# Mutational analysis of a minibinder against a DUF1425 protein

The target was a bacterial DUF1425 domain-containing protein: MKSVTVAFFALLLIFGCADKMSVKVVDNSIEGDIKVLSVNERIQEGGDLKEIQLHGENQTDAYIKLRYRVEWKDKDGFSVESLQSSWRELPVYKNADFNIRLIAPSPKAVKYMIFINK

The starting design was an 87-residue helical minibinder: DDEREIYRRILRLMRDILLEELERGGDEFDQYKTFSIFRRKLRPKRDELGLSDDMFYYFLDFFQVLLEQFGSYNPEDIIDFLDRLIQ

Predicted complex (target, then binder):
Amino acid sequence: MKSVTVAFFALLLIFGCADKMSVKVVDNSIEGDIKVLSVNERIQEGGDLKEIQLHGENQTDAYIKLRYRVEWKDKDGFSVESLQSSWRELPVYKNADFNIRLIAPSPKAVKYMIFINK
Amino acid sequence: DDEREIYRRILRLMRDILLEELERGGDEFDQYKTFSIFRRKLRPKRDELGLSDDMFYYFLDFFQVLLEQFGSYNPEDIIDFLDRLIQ
């Protein structure tokens, strides 16, 4: 049984520990209504700004007007001021997927947390 | 003032880019292409206008948020907003 346990733990490390998701659902009423499918990051060649894309899906049979904002942070976890910290709306049709693409406000903004509610 | 005129010139650049993308037509507005065009055109103005790093990145950040509204909102409302700021 130890061999199976080690293999299972190693599998969890591959799937569960890559790139901690920095998404927080703030409103319990939206929990279960949306699903975050992926969060991808890059720095474009020739650029110095991080770009992130959150891909999600409206899990319901109803139209949802999402609200979202992002807090950008430096390498030490300190907030980086950005206009992106204000709530913005994203309408999503029933059962549709959606994308939130964000570009860092400055090169020092390398960490982030995305907040989503209704 | 000189600072306000610099702000107006950059806001006018934003508006002109948006108007050009609208005039090109096509079926879909591409906010990421539009942002890239602005960044490319603003970069040489950095030296020309004496923009600090803080000002340069502020305008990029501002335009990104503006383009989000443009893609999710009536484009004329965003252009009208810029026109009010330019005045």

Binder helix 2 lay against target strand residues Arg101 and Ile103 and the loop bearing Gln44. Helix 3 covered target Ser82 to Gln84, Arg88 and the loop from Pro105 to Pro107. All structures and binding outcomes were computed, and none was measured.

## Phe35Leu

Binder Phe35, in helix 2, rested on target Ile103. The Phe35Leu variant showed poorer predicted binding and was discarded. Leucine scarcely reached Ile103, suggesting that a ring covered this hydrophobic side chain better.

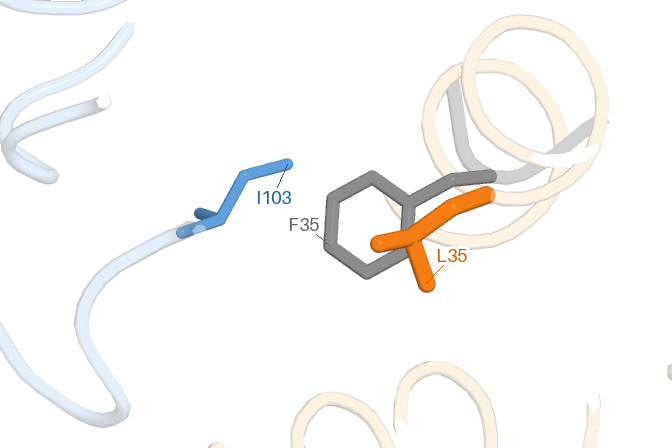
Phe35Leu beside target Ile103, with the old side chain gray, the new one orange and the target blue. These views use one predicted model apiece and draw its polar contacts as dashes; the text counts only contacts that most of the models share.

## Tyr32Trp, Tyr57Lys and Asp61Glu

Binder Tyr32 lay against target Arg101. In helix 3, Tyr57 hydrogen-bonded to target Asp48, and Asp61 to target Ser82, Gln84 and the Leu83 backbone. The predicted outcome of the three mutations was a large loss, and the starting design was retained. No reliable pose emerged, so the contacts could not explain the result.

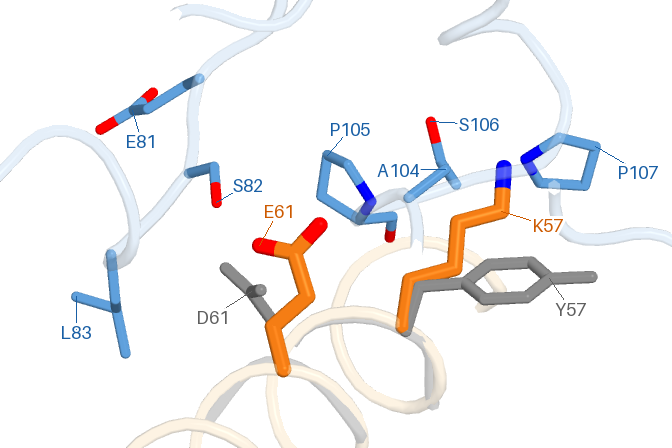
Asp61Glu and Tyr57Lys, laid onto the earlier pose, near target Ser82, Leu83 and Pro105 to Pro107.

## Glu68Thr

Binder Glu68, in helix 3, formed a salt bridge with target Arg88 and a hydrogen bond with target Tyr68. With Glu68Thr, modelled binding improved, and the variant became the running best. Threonine only grazed those partners, but binder Tyr32 gained a hydrogen bond to the target Arg101 backbone, and binder Tyr58 met target Leu83. A shorter side chain may have let the helices settle more favorably.

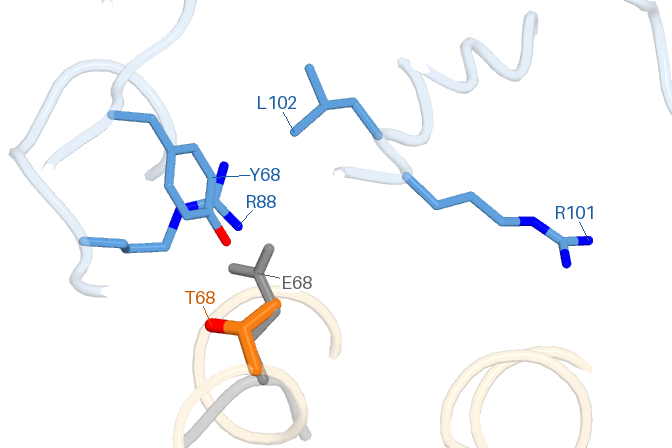
Glu68Thr near target Tyr68, Arg88 and Arg101.

## Tyr32Asp, Arg43Ser and Val65Tyr

Binder Tyr32 contacted target Arg101 and Ile103, Arg43 brushed target Gly46, and Val65 lay on target Leu83 and Gln84. Together, the mutations were predicted to make the binder stick less tightly, and they were dropped. Asp32 formed a salt bridge with target Arg101 but sat near target Glu51, whose like charge may have offset it. Tyr65 reached target Arg88, while binder Tyr58 lost target Leu83.

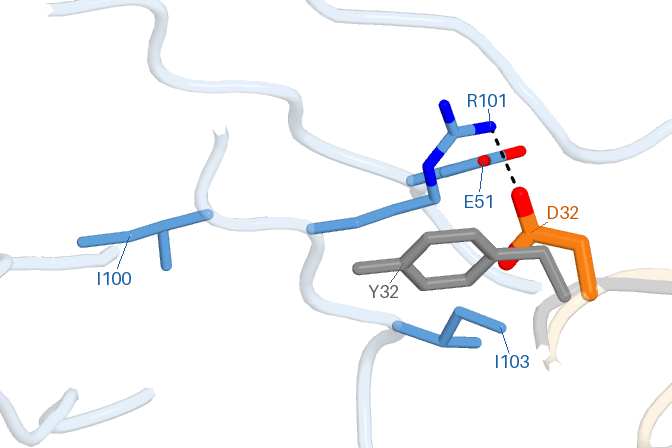
Tyr32Asp near target Glu51, Arg101 and Ile103.

## Thr68Asn

Binder Thr68 made only marginal contact with target Tyr68 and Arg88. The Thr68Asn variant was predicted to perform worse than the running best, so threonine stayed. Asparagine hydrogen-bonded to Arg88 and lay against it, added contacts that did not account for the loss.

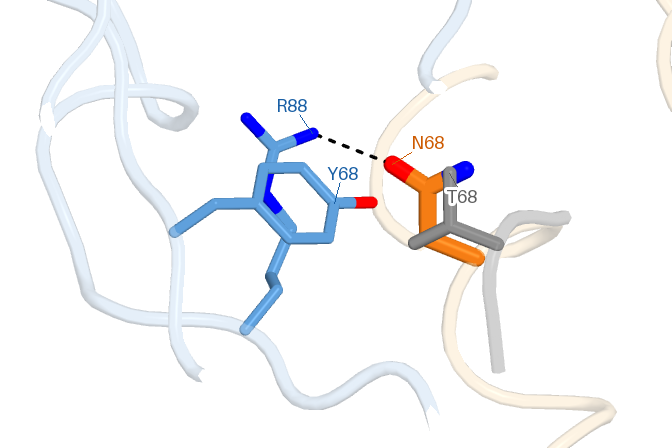
Thr68Asn beside target Tyr68 and Arg88.

## Asp61Tyr, Val65Asp and Thr68Tyr

Binder Asp61 hydrogen-bonded along target Ser82 to Gln84, Val65 covered target Leu83, and Thr68 skimmed target Arg88. The triple variant showed far poorer predicted binding and was set aside. It had no dependable pose, although removing the aspartate's hydrogen bonds and placing a charge beside a leucine were both plausible costs.

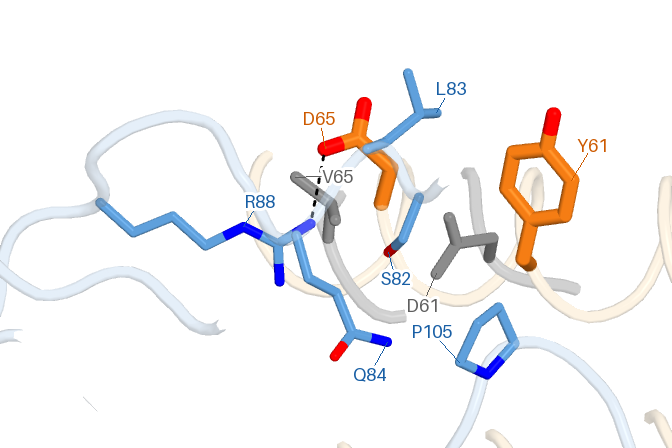
Asp61Tyr and Val65Asp near target Ser82, Leu83 and Gln84.

## Phe35His

Binder Phe35 still rested on target Ile103. Compared with the running best, the computed outcome for Phe35His was a gain, and it was carried forward. Histidine kept that contact and hydrogen-bonded to target Gln44, so a polar ring apparently suited this mixed surface. Binder Gln31 also engaged target Arg101, although binder Tyr32 and Gln64 each lost a hydrogen bond to the target backbone.

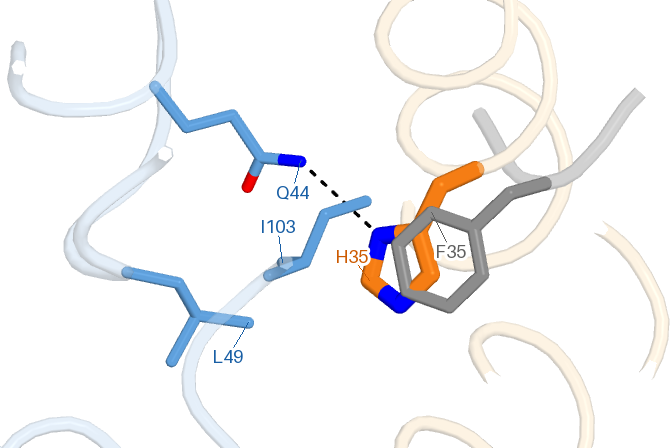
Phe35His with target Gln44, Leu49 and Ile103.

## Tyr58His and Leu60Ser

In binder helix 3, Tyr58 lay against target Leu83 and Leu60 grazed target Leu49. With both mutations, predicted binding was essentially unchanged, and neither was kept. His58 made no lasting contact and binder His35 lost its hydrogen bond, but binder Arg43 and Tyr57 engaged target Asp48, perhaps in compensation.

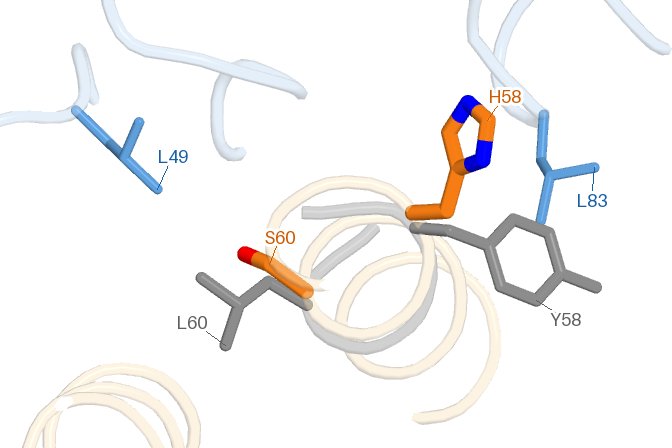
Tyr58His and Leu60Ser with target Leu49 and Leu83.

## Tyr32Phe and Arg39Leu

In binder helix 2, Tyr32 contacted target Glu51, Arg101 and Ile103 and hydrogen-bonded to the Ile52 backbone, while Arg39 brushed the target's Gln44 loop. The two mutations were expected to make the binder stick more tightly, and both were adopted. Phe32 gave up the hydrogen bond but added target Gln53, whereas Leu39 remained peripheral. Binder Ser36 and Arg43 gained hydrogen bonds to the backbone of target Glu45 and Gly46, respectively. Either mutation could have contributed.

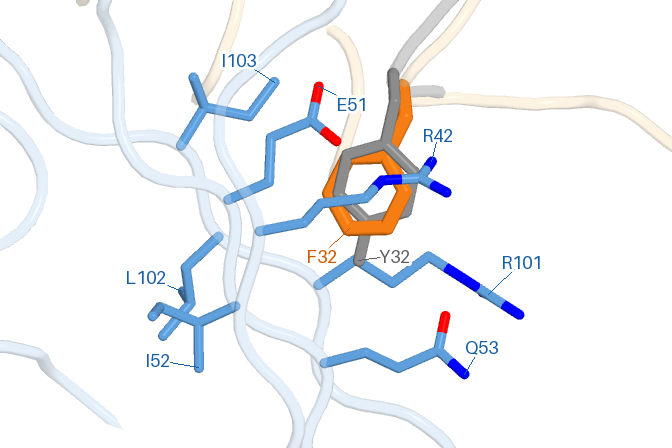
Tyr32Phe among target Glu51, Ile52, Gln53, Arg101 and Ile103.

## His35Phe

Binder His35 bridged target Gln44 and Ile103. The His35Phe variant was predicted to perform worse than the running best, and histidine was retained. Phenylalanine touched target Leu49 and Ile103 but could not hydrogen-bond, and binder Ser36 switched from the target Glu45 backbone to Gln44. This again suggested a preference for a polar ring.

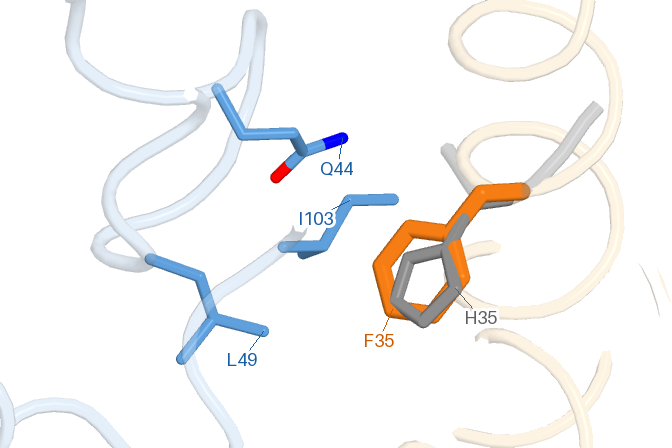
His35Phe with target Gln44, Leu49 and Ile103.

## Asp61Pro, Phe62Tyr and Val65Ser

Binder Asp61 hydrogen-bonded to target Ser82 through Gln84, while Phe62 and Val65 lay on target Leu83. The variant showed much poorer modelled binding and was discarded. The binder adopted a different pose, with Pro61 on target Arg101 to Ile103, Tyr62 on target Arg88 and Ser65 on target Leu90. Proline may have strained helix 3, and the loss of the original anchors may have let it shift.

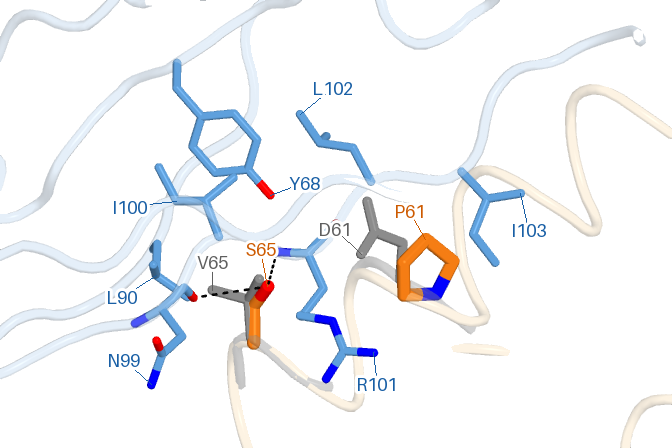
Asp61Pro and Val65Ser, with the old binder laid onto the new pose, near target Leu90 and Asn99 to Ile103.

## Phe32Leu and Gln64Phe

Binder Phe32 spanned target Glu51, Gln53, Arg101 and Ile103, and Gln64 lay against target Gln84 and Ile103. The predicted outcome for the pair was a loss, leaving the running best in place. Phe64 widened its contacts to target Arg101 and Leu102, but Leu32 kept only Arg101. Reduced coverage at position 32 may have outweighed the added packing.

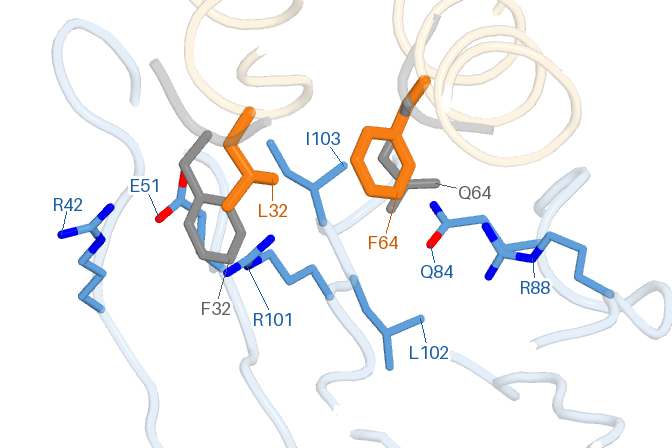
Phe32Leu and Gln64Phe near target Glu51, Gln84, Arg101 and Ile103.

## Leu60Phe

Binder Leu60 hardly reached target Leu49. With Leu60Phe, computed binding weakened greatly, and the mutation was rejected. Phenylalanine made no persistent target contact, yet on helix 2, Gln31 and Ser36 lost their hydrogen bonds to the target backbone, and Phe32 lost target Glu51. The bulkier ring may have disturbed the arrangement of the binder's own helices.

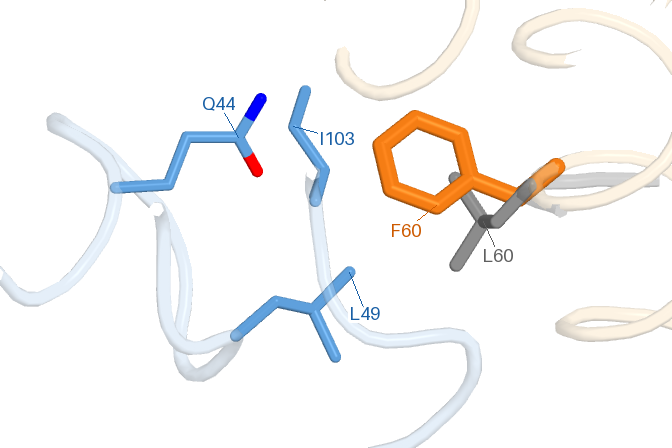
Leu60Phe with target Gln44, Leu49 and Ile103.

## Ser36Ala

Binder Ser36 hydrogen-bonded to the backbone of target Glu45. Ser36Ala was predicted to leave the binder sticking much as before, and serine stayed. Alanine rested on target Gln44 instead, suggesting that modest packing could replace the hydrogen bond.

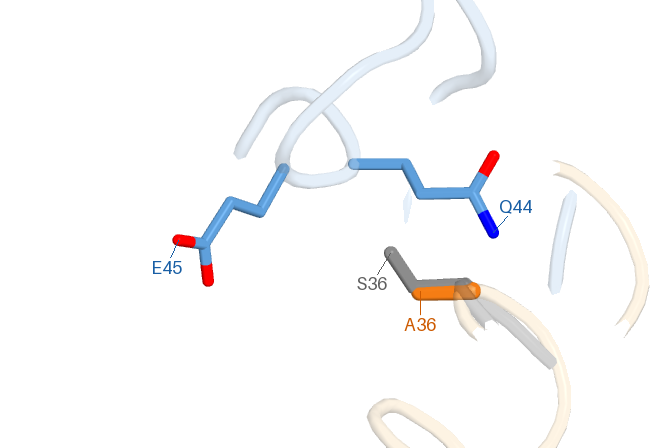
Ser36Ala beside target Gln44 and Glu45.

## Glu20Asp, Thr68Ser and Phe81Glu

Binder Glu20 (helix 1) and Phe81 (helix 4) had no stable target contacts, and Thr68 skimmed target Tyr68, Arg88 and Arg101. The variant was predicted to outperform the running best and replaced it. Binder Ser68 and Gln64 both hydrogen-bonded to target Arg88, and binder Ser72 to the target Glu89 backbone. The small serine may have allowed a closer approach, although Asp20 and Glu81, still outside the interface, could have acted indirectly.

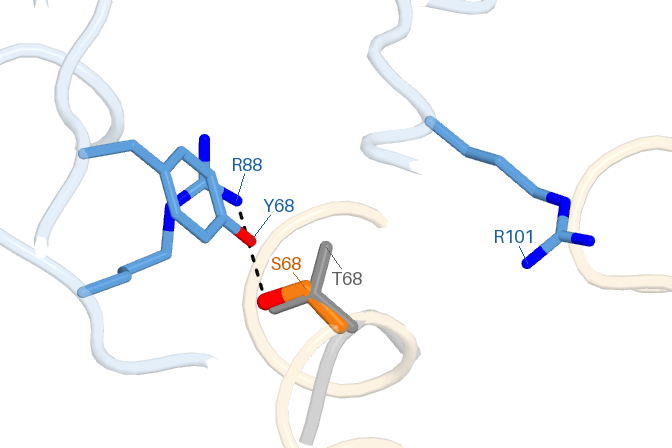
Thr68Ser near target Tyr68, Arg88 and Arg101.

## Phe32Tyr

Binder Phe32 lay across target Glu51, Gln53, Arg101 and Ile103. The Phe32Tyr variant showed poorer predicted binding and was not kept. Tyrosine hydrogen-bonded to the target Ile52 backbone but lost Gln53, and binder Gln31 left target Arg101. Accommodating the hydroxyl probably cost more than its bond returned.

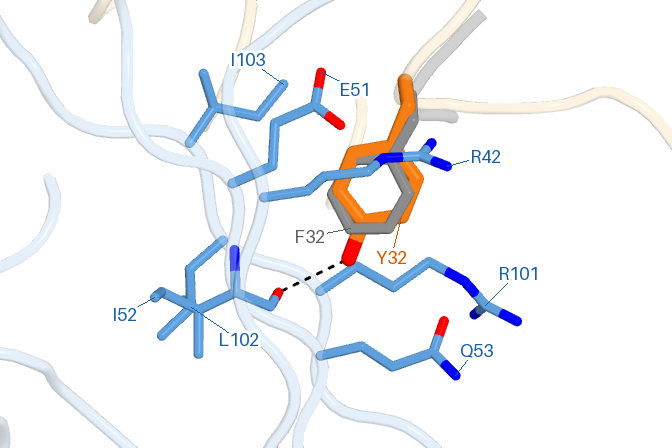
Phe32Tyr among target Glu51, Ile52, Gln53, Arg101 and Ile103.

## The final design and the target's preferences

The best design overall carried Glu20Asp, Tyr32Phe, Phe35His, Arg39Leu, Glu68Ser and Phe81Glu, and was predicted to bind far better than the start: DDEREIYRRILRLMRDILLDELERGGDEFDQFKTHSIFLRKLRPKRDELGLSDDMFYYFLDFFQVLLSQFGSYNPEDIIDELDRLIQ

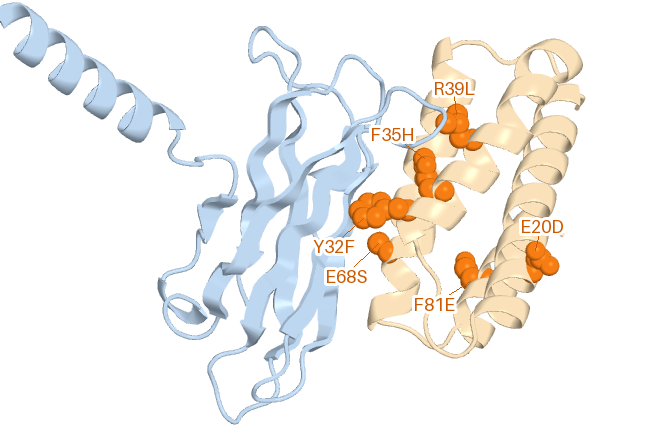
The final complex, with the target pale blue, the binder pale orange and the mutated side chains as orange spheres.

On binder helix 2, the predictions favored phenylalanine at 32, spread over target Glu51, Gln53, Arg101 and Ile103, and histidine at 35, covering target Ile103 while bonding to Gln44. On helix 3, they favored a small hydroxyl side chain at 68, beside target Arg88. Every favored design also kept aspartate at 61, bonded to target Ser82 through Gln84, and hydrophobic Phe62 and Val65 on target Leu83, although these positions were only mutated in combination.

The predictions disfavored tyrosine at binder position 32, leucine at 35, glutamate or asparagine at 68 and, especially, phenylalanine at 60 and every combination that replaced Asp61. An extra hydrogen bond or salt bridge did not by itself ensure better predicted binding, which appeared to depend more on how both helices were seated.